Mutating a minibinder against a Vibrio deoxyribonuclease

Target, Vibrio deoxyribonuclease: MTLFDSHCHLDFPLFETDFSHILQSAQHVGVKRFLIPSVGPENWSRVAELSSQHPEIYYALGLHPYFLKADYTLYQTQLMARLDARPTRCVAIGECGLDFAIKVDPALQEEALQWQFELARQYGLPVILHCRKAHNRLIQMVKAANLPKGGVLHAFSGSYEQGMEWVRLGFSLGIGGTITYPRANKTRQAVAKLPLEHLLLETDAPDMPLNGYQGGVNTPSQIVNILTILCELRNQTKQTVASQLWKNSNSLFSICE

Starting binder: MDEEEADKLEELFEEIIEKLKSMFEAIMEALGADSDNEENKKFRNKFPLWLYQIRKRFRRFLQ

A model of the two together, with the target as the first chain:
Amino acid sequence: MTLFDSHCHLDFPLFETDFSHILQSAQHVGVKRFLIPSVGPENWSRVAELSSQHPEIYYALGLHPYFLKADYTLYQTQLMARLDARPTRCVAIGECGLDFAIKVDPALQEEALQWQFELARQYGLPVILHCRKAHNRLIQMVKAANLPKGGVLHAFSGSYEQGMEWVRLGFSLGIGGTITYPRANKTRQAVAKLPLEHLLLETDAPDMPLNGYQGGVNTPSQIVNILTILCELRNQTKQTVASQLWKNSNSLFSICE
Amino acid sequence: MDEEEADKLEELFEEIIEKLKSMFEAIMEALGADSDNEENKKFRNKFPLWLYQIRKRFRRFLQ
Repeated sequence: MTLFDSHCHLDFPLFETDFSHILQSAQHVGVKRFLIPSVGPENWSRVAELSSQHPEIYYALGLHPYFLKADYTLYQTQLMARLDARPTRCVAIGECGLDFAIKVDPALQEEALQWQFELARQYGLPVILHCRKAHNRLIQMVKAANLPKGGVLHAFSGSYEQGMEWVRLGFSLGIGGTITYPRANKTRQAVAKLPLEHLLLETDAPDMPLNGYQGGVNTPSQIVNILTILCELRNQTKQTVASQLWKNSNSLFSICE
Repeated sequence: MDEEEADKLEELFEEIIEKLKSMFEAIMEALGADSDNEENKKFRNKFPLWLYQIRKRFRRFLQ
């Protein structure tokens, strides 16, 4: 069984001391590929470095709304230079998107997101989207952008109808630890019915601890528990579901199986 | 916790985060951290990632 953790932050400082152990533990349970989305100039070099050292690690380059500053345009040339180098394992633009719960000006967030949509089009890459308290505006912007490679909505939580709205726009949905919580009824019912070929597995490690692991540090090895719950919710075998999810992630990110 | 209480706590938390960001920038300026010192560059990059991680943990708590 081969698994792809399509959204994890293995580059975060919390993992520095234990990185090799965390990576090996995930590999022992069948996680064969990892995608690390960057968040800004703070970690662009680090995610590229980890990928160069570990062929199983893929990454994305982007500007997350939390890390935006008024002068973010000073870093646009650097980001484009990294993309112009056509790094083999840079497979997406992101993490980017909208977060209307933070103090960063919504207009600045929209400007940066629109620019990153143009990058995705120019470089032929999918996007990895963050959304917090901005669903309506994000959907509006994605519809207007008509992105040729689509993308994934990270950390999907919502109804079947909301998930299908993304699916009809050509997007995949990132499925993480939320579905392990019995009280997440709406999301659990949604992932039971949503088309399997539009789902990706993710941990969002070190965050998003699963039900039963609250208070601890999440790791990519926990993706097996997310898979188990997804299979139960869909009444499908692990072999069938895992095989399709592996294909989904590799297809979205244009990675050879 | 109801939705209104969670929203108020999130707003207060984001105000605290902004103060921490301002304090961090002042500390880095006072230390002369614009130099090519490798330890200062690493700290300059790591601190915002720690704040982001703390934010994600707090948002989980509000759920």

All structures here are computed, so every effect on binding is a prediction rather than a measurement.

For the E14→T + N45→Q + L51→F variant, predicted affinity falls sharply relative to the starting design, the first reference. In the reference, binder E14 lies against target I102 and K103, N45 meets target E42, and L51 grazes target Y66. The variant cannot be placed reliably, so its contacts offer no explanation.

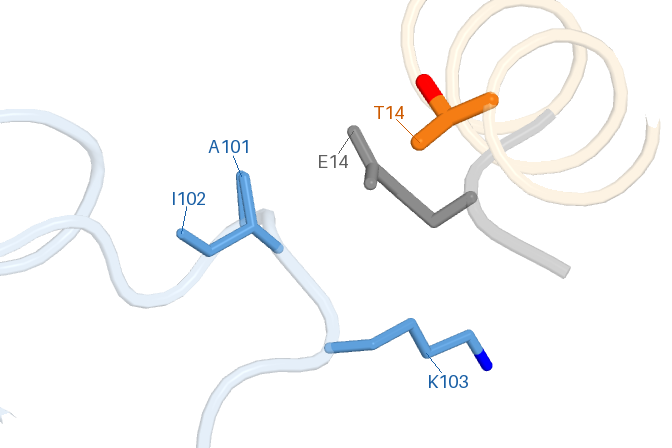
E14→T near target A101, I102 and K103, with the old side chain gray, the new one orange and target residues blue. Throughout, dashed lines are the polar contacts of just the one model drawn; the description keeps to bonds found in a majority of the models.

The computed affinity of D7→A + L51→Y + R57→N comes out far behind the reference. Alanine cannot keep the salt bridge from binder D7 to target K133, and asparagine may be too short for the hydrogen bond R57 makes to the backbone of target G216. Without a dependable model of the complex, the cause stays open.

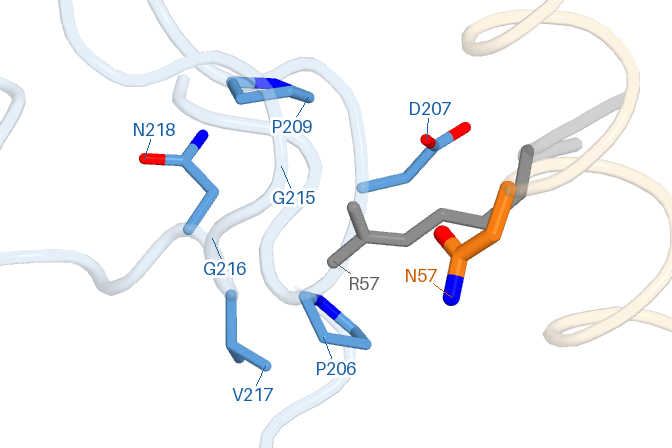
R57→N near target P206, D207, P209 and G216.

So, E10→D + K21→H + L51→H + R57→V versus the reference: the variant is predicted to bind far more weakly. Binder E10 normally pairs with target R132 and K133, and K21 rests on target Y66. Shorter side chains may miss these partners, and valine cannot supply the hydrogen bond of R57, but no trustworthy pose emerges to check this.

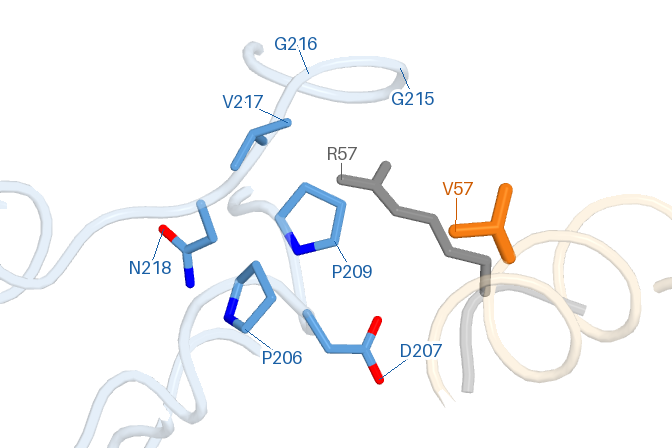
R57→V near target P206, D207, P209 and G216.

E18→D + Y52→L + R59→N is worth a look, because it severely impairs modelled binding. In the reference, binder E18 touches target K103, Y52 nestles among target F12, H64, Y66 and F67, and R59 forms a salt bridge with target D99. Taking a ring out of that aromatic cluster is plausibly costly, though the variant's placement is uncertain.

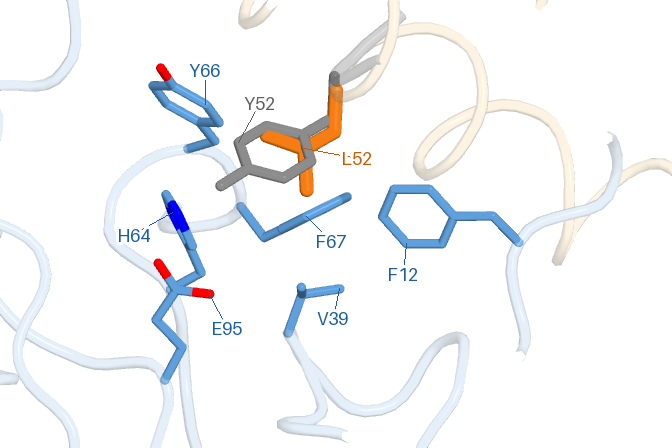
Y52→L among target F12, H64, Y66 and F67.

The N45→A + R59→Y variant looks like a much worse binder than the reference in the prediction. Binder N45, beside target E42, shrinks, and position 59 gives up the charge that pairs with target D99. No convincing complex forms, so the two effects cannot be separated.

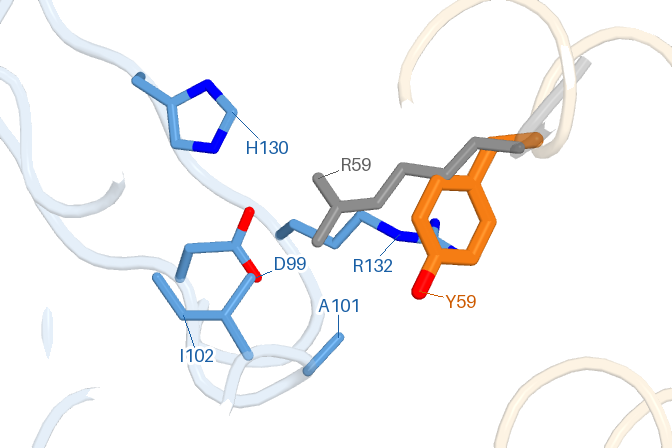
R59→Y near target D99, H130 and R132.

With E18→A + L49→I, the binder is expected to bind about as before. Binder A18 still touches target K103. I49 keeps the leucine's contacts with target F12, P13 and F67 and adds E42 and N43. Elsewhere, polar contacts are both gained and lost, perhaps cancelling out. The starting design remains the reference.

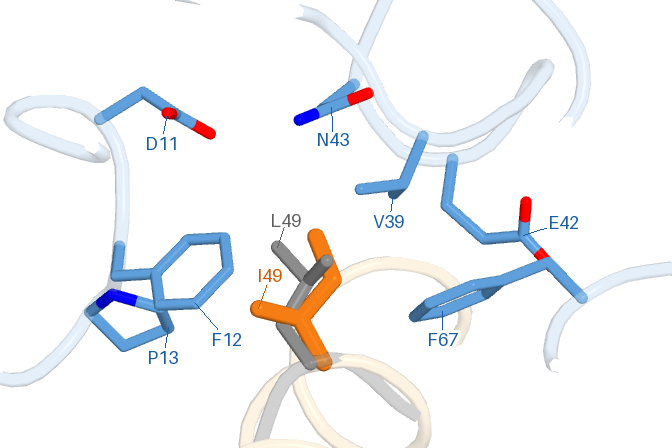
L49→I among target F12, P13, E42, N43 and F67.

For the P48→R + R60→F variant, predicted affinity rises. Both positions lie on the binder's second helix. R48 keeps the proline's contact with target F67 and adds a salt bridge to target E42, despite the target's positive K69 nearby. Where R60 met only target M208, F60 also covers Y181 and P209, a largely nonpolar patch that suits a phenyl ring. Either mutation could account for the gain, and both enter the new reference.

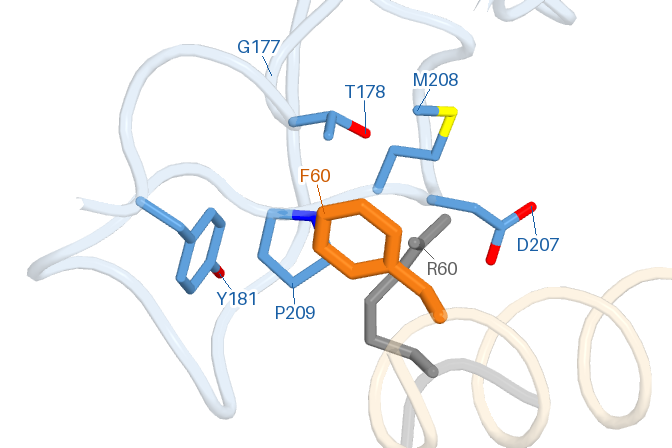
R60→F beside target Y181, M208 and P209.

The computed affinity of Y52→F + R55→T + R59→F comes out about even with the reference. Binder F52 stays in the aromatic cluster without the tyrosine's hydrogen bond to target H64. T55 loses the arginine's contact with target I102 but hydrogen-bonds to target Y66. F59 exchanges the salt bridge to target D99 for contact with A101, and removes a positive charge beside target R132, which may offset the loss. None of these is carried forward here.

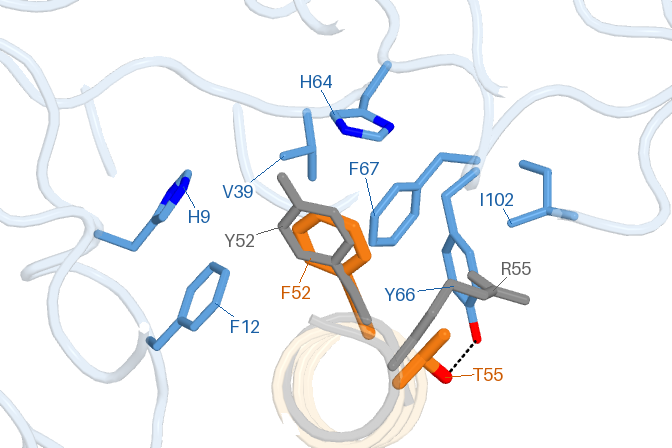
Y52→F + R55→T near target F12, H64, Y66, F67 and I102.

So, E10→K + E14→A + F60→V versus the reference: modelled binding is far weaker. Binder E10 pairs with target R132, which a lysine would likely repel. The smaller side chains at 14 and 60 also offer less surface to target I102 and the Y181 patch, respectively. These are inferences, since the variant finds no reliable binding position.

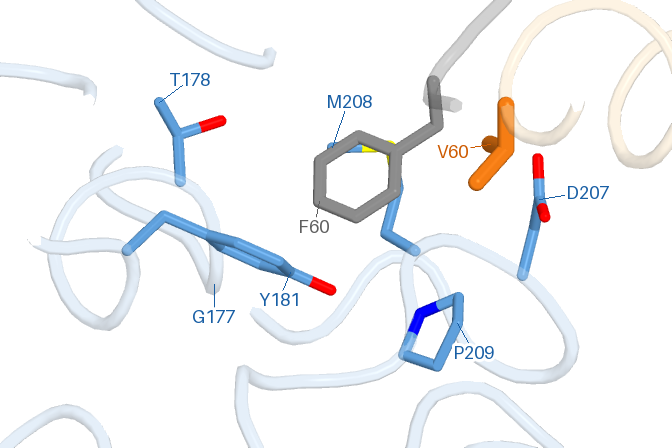
F60→V beside target Y181, M208 and P209.

N45→A + K46→R + Y52→F is worth a look, because it improves predicted binding. Binder A45 still touches target E42, though the asparagine's hydrogen bond to that backbone is gone. R46, like the lysine, lies on target P13 and pairs with target E16. F52 drops the hydrogen bond to target H64 and picks up target V39, suggesting that the ring matters more than the hydroxyl. These modest shifts do not single out a cause. The variant becomes the reference.

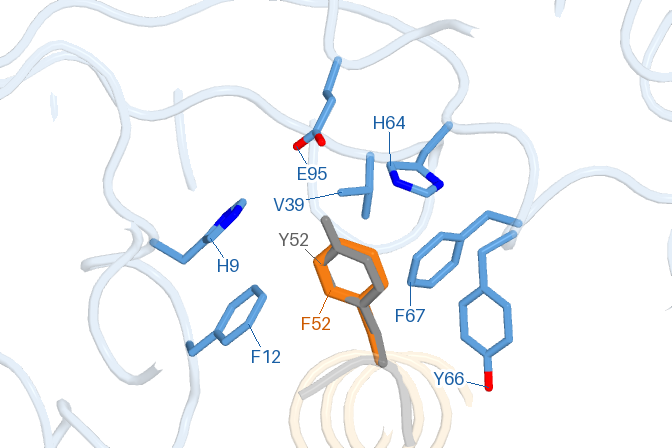
Y52→F among target F12, V39, H64, Y66 and F67.

The E10→Y + E18→M + R46→K variant looks like a worse binder than the reference in the model. Binder Y10 touches target A101 in place of the salt bridge to target R132, and binder R59 loses its pairing with target D99. Positions 18 and 46 keep their partners. The lost charge pairs are a likely cost, even though binder E3 gains one with target K133.

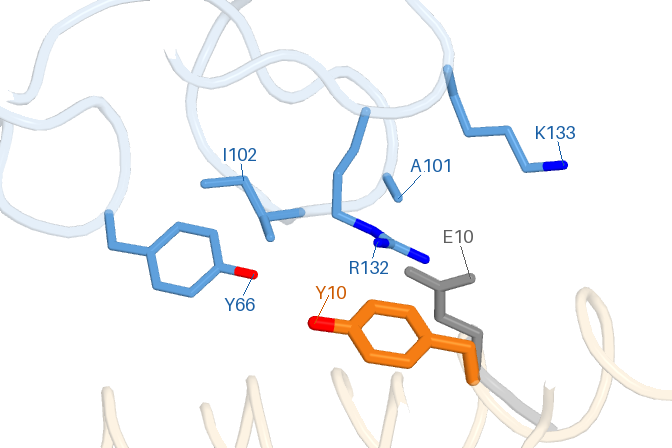
E10→Y near target A101, R132 and K133.

With E14→N + Q53→R + R55→T + R57→M, the binder is now predicted to bind more readily. Binder N14 trades contact with target I102 for K103 and a hydrogen bond to the backbone of target A101. R53 extends the glutamine's contacts with target F12 and P206 to L14, probably helped by its longer chain. T55 keeps a hydrogen bond to target Y66. M57 gives up all the arginine's steady contacts, including a salt bridge to target D207, but binder K56 takes over that pairing, and a backbone hydrogen bond now links binder L51 to target Y66. All four mutations join the reference, their individual shares unknown.

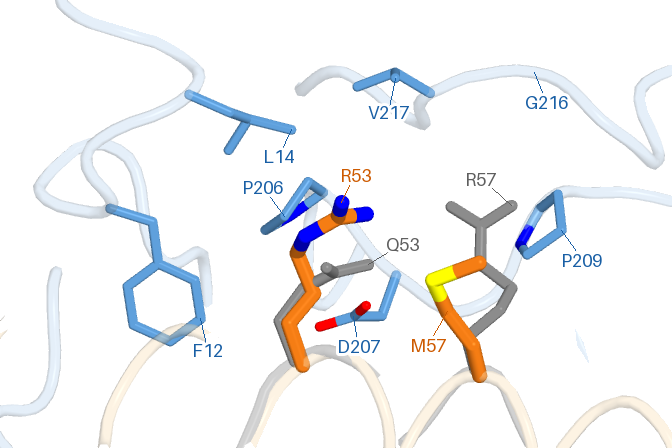
Q53→R + R57→M near target F12, L14, P206, D207 and G216.

For the I54→M + R59→F + Q63→D variant, predicted affinity falls steeply. Binder position 54 makes no lasting target contact before or after. F59 loses the salt bridge to target D99 and lies against target A101 and R132. At the binder's end, D63 turns glancing contacts into a salt bridge with target R132 and a backbone hydrogen bond with target R183. These gains apparently fail to cover the losses, which include the bond from binder L51 to target Y66.

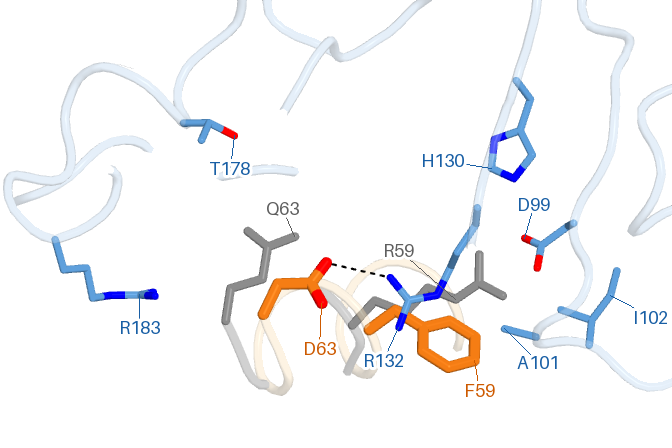
R59→F + Q63→D near target D99, A101, R132 and R183.

The computed affinity of E10→A + R59→F + Q63→D comes out behind the reference. Binder D63 pairs with target R132 as A10 lets it go, while the links from binder positions 7, 51 and 59 to target K133, Y66 and D99 disappear. Both variants with R59→F + Q63→D lose ground, yet R59→F appeared earlier in a neutral variant, so any cost it carries seems to depend on context.

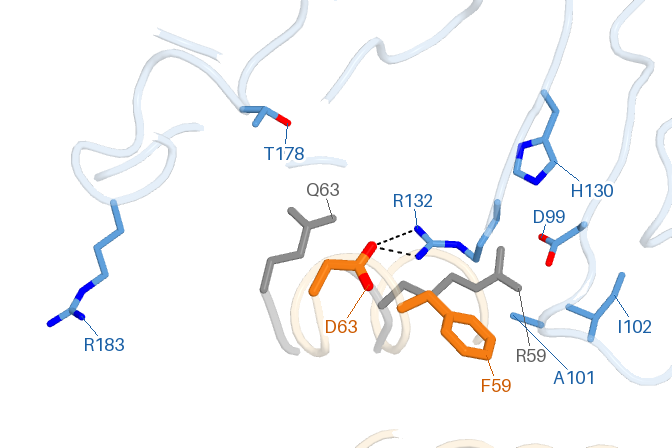
R59→F + Q63→D beside target D99, H130, R132 and R183.

So, I17→W + L51→Y + R53→Y + Q63→D versus the reference: the variant is expected to bind far more weakly. Large rings replace binder I17 and L51, both near target Y66, and R53, which lies along target F12, L14 and P206. D63 adds a charge near target R132. Crowding is possible, but the pose is too uncertain to tell.

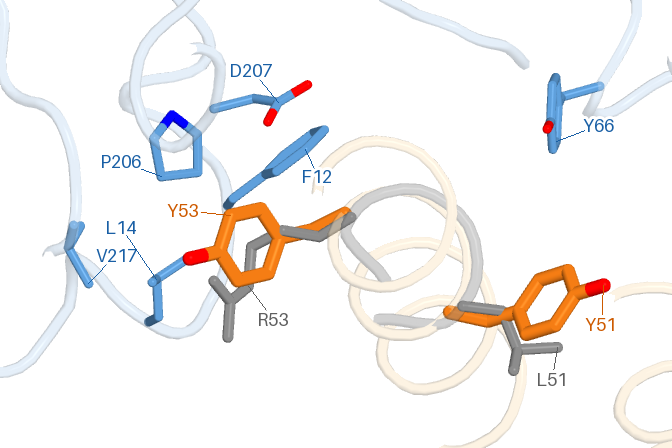
R53→Y + L51→Y near target F12, L14, Y66 and P206.

The best design overall carries E14→N + N45→A + K46→R + P48→R + Y52→F + Q53→R + R55→T + R57→M + R60→F. It is predicted to bind far better than the start, with a confidently modelled interface.

Final binder: MDEEEADKLEELFNEIIEKLKSMFEAIMEALGADSDNEENKKFRARFRLWLFRITKMFRFFLQ

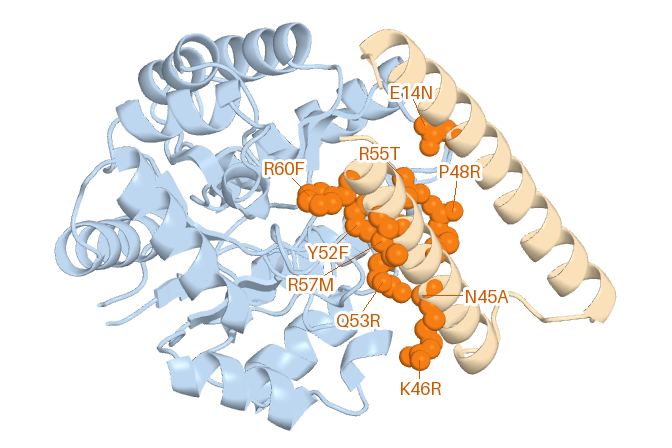
The final complex, with the target pale blue, the binder pale orange and side chains that differ from the start as orange spheres.

The predictions favor a second helix that covers the target's nonpolar patches: phenylalanine at 52 among target F12, H64, Y66 and F67, leucine or isoleucine at 49, arginine at 53 reaching target L14, and phenylalanine at 60 against target Y181 and P209.

Around this core they favor matched charges. Binder R46, R48 and R59 face target E16, E42 and D99, binder K56 faces target D204 and D207, and binder D7 and E10 face target K133 and R132. Small polar residues at binder positions 14 and 55 supply hydrogen bonds, while 45 and 57 can do without theirs.

They disfavor replacing binder E10, putting a ring at 51, removing the ring at 52 or 60, and, in most combinations, neutralizing 59 or placing aspartate at 63. Each of these cautions rests on variants with several mutations, so none is established for a single position alone.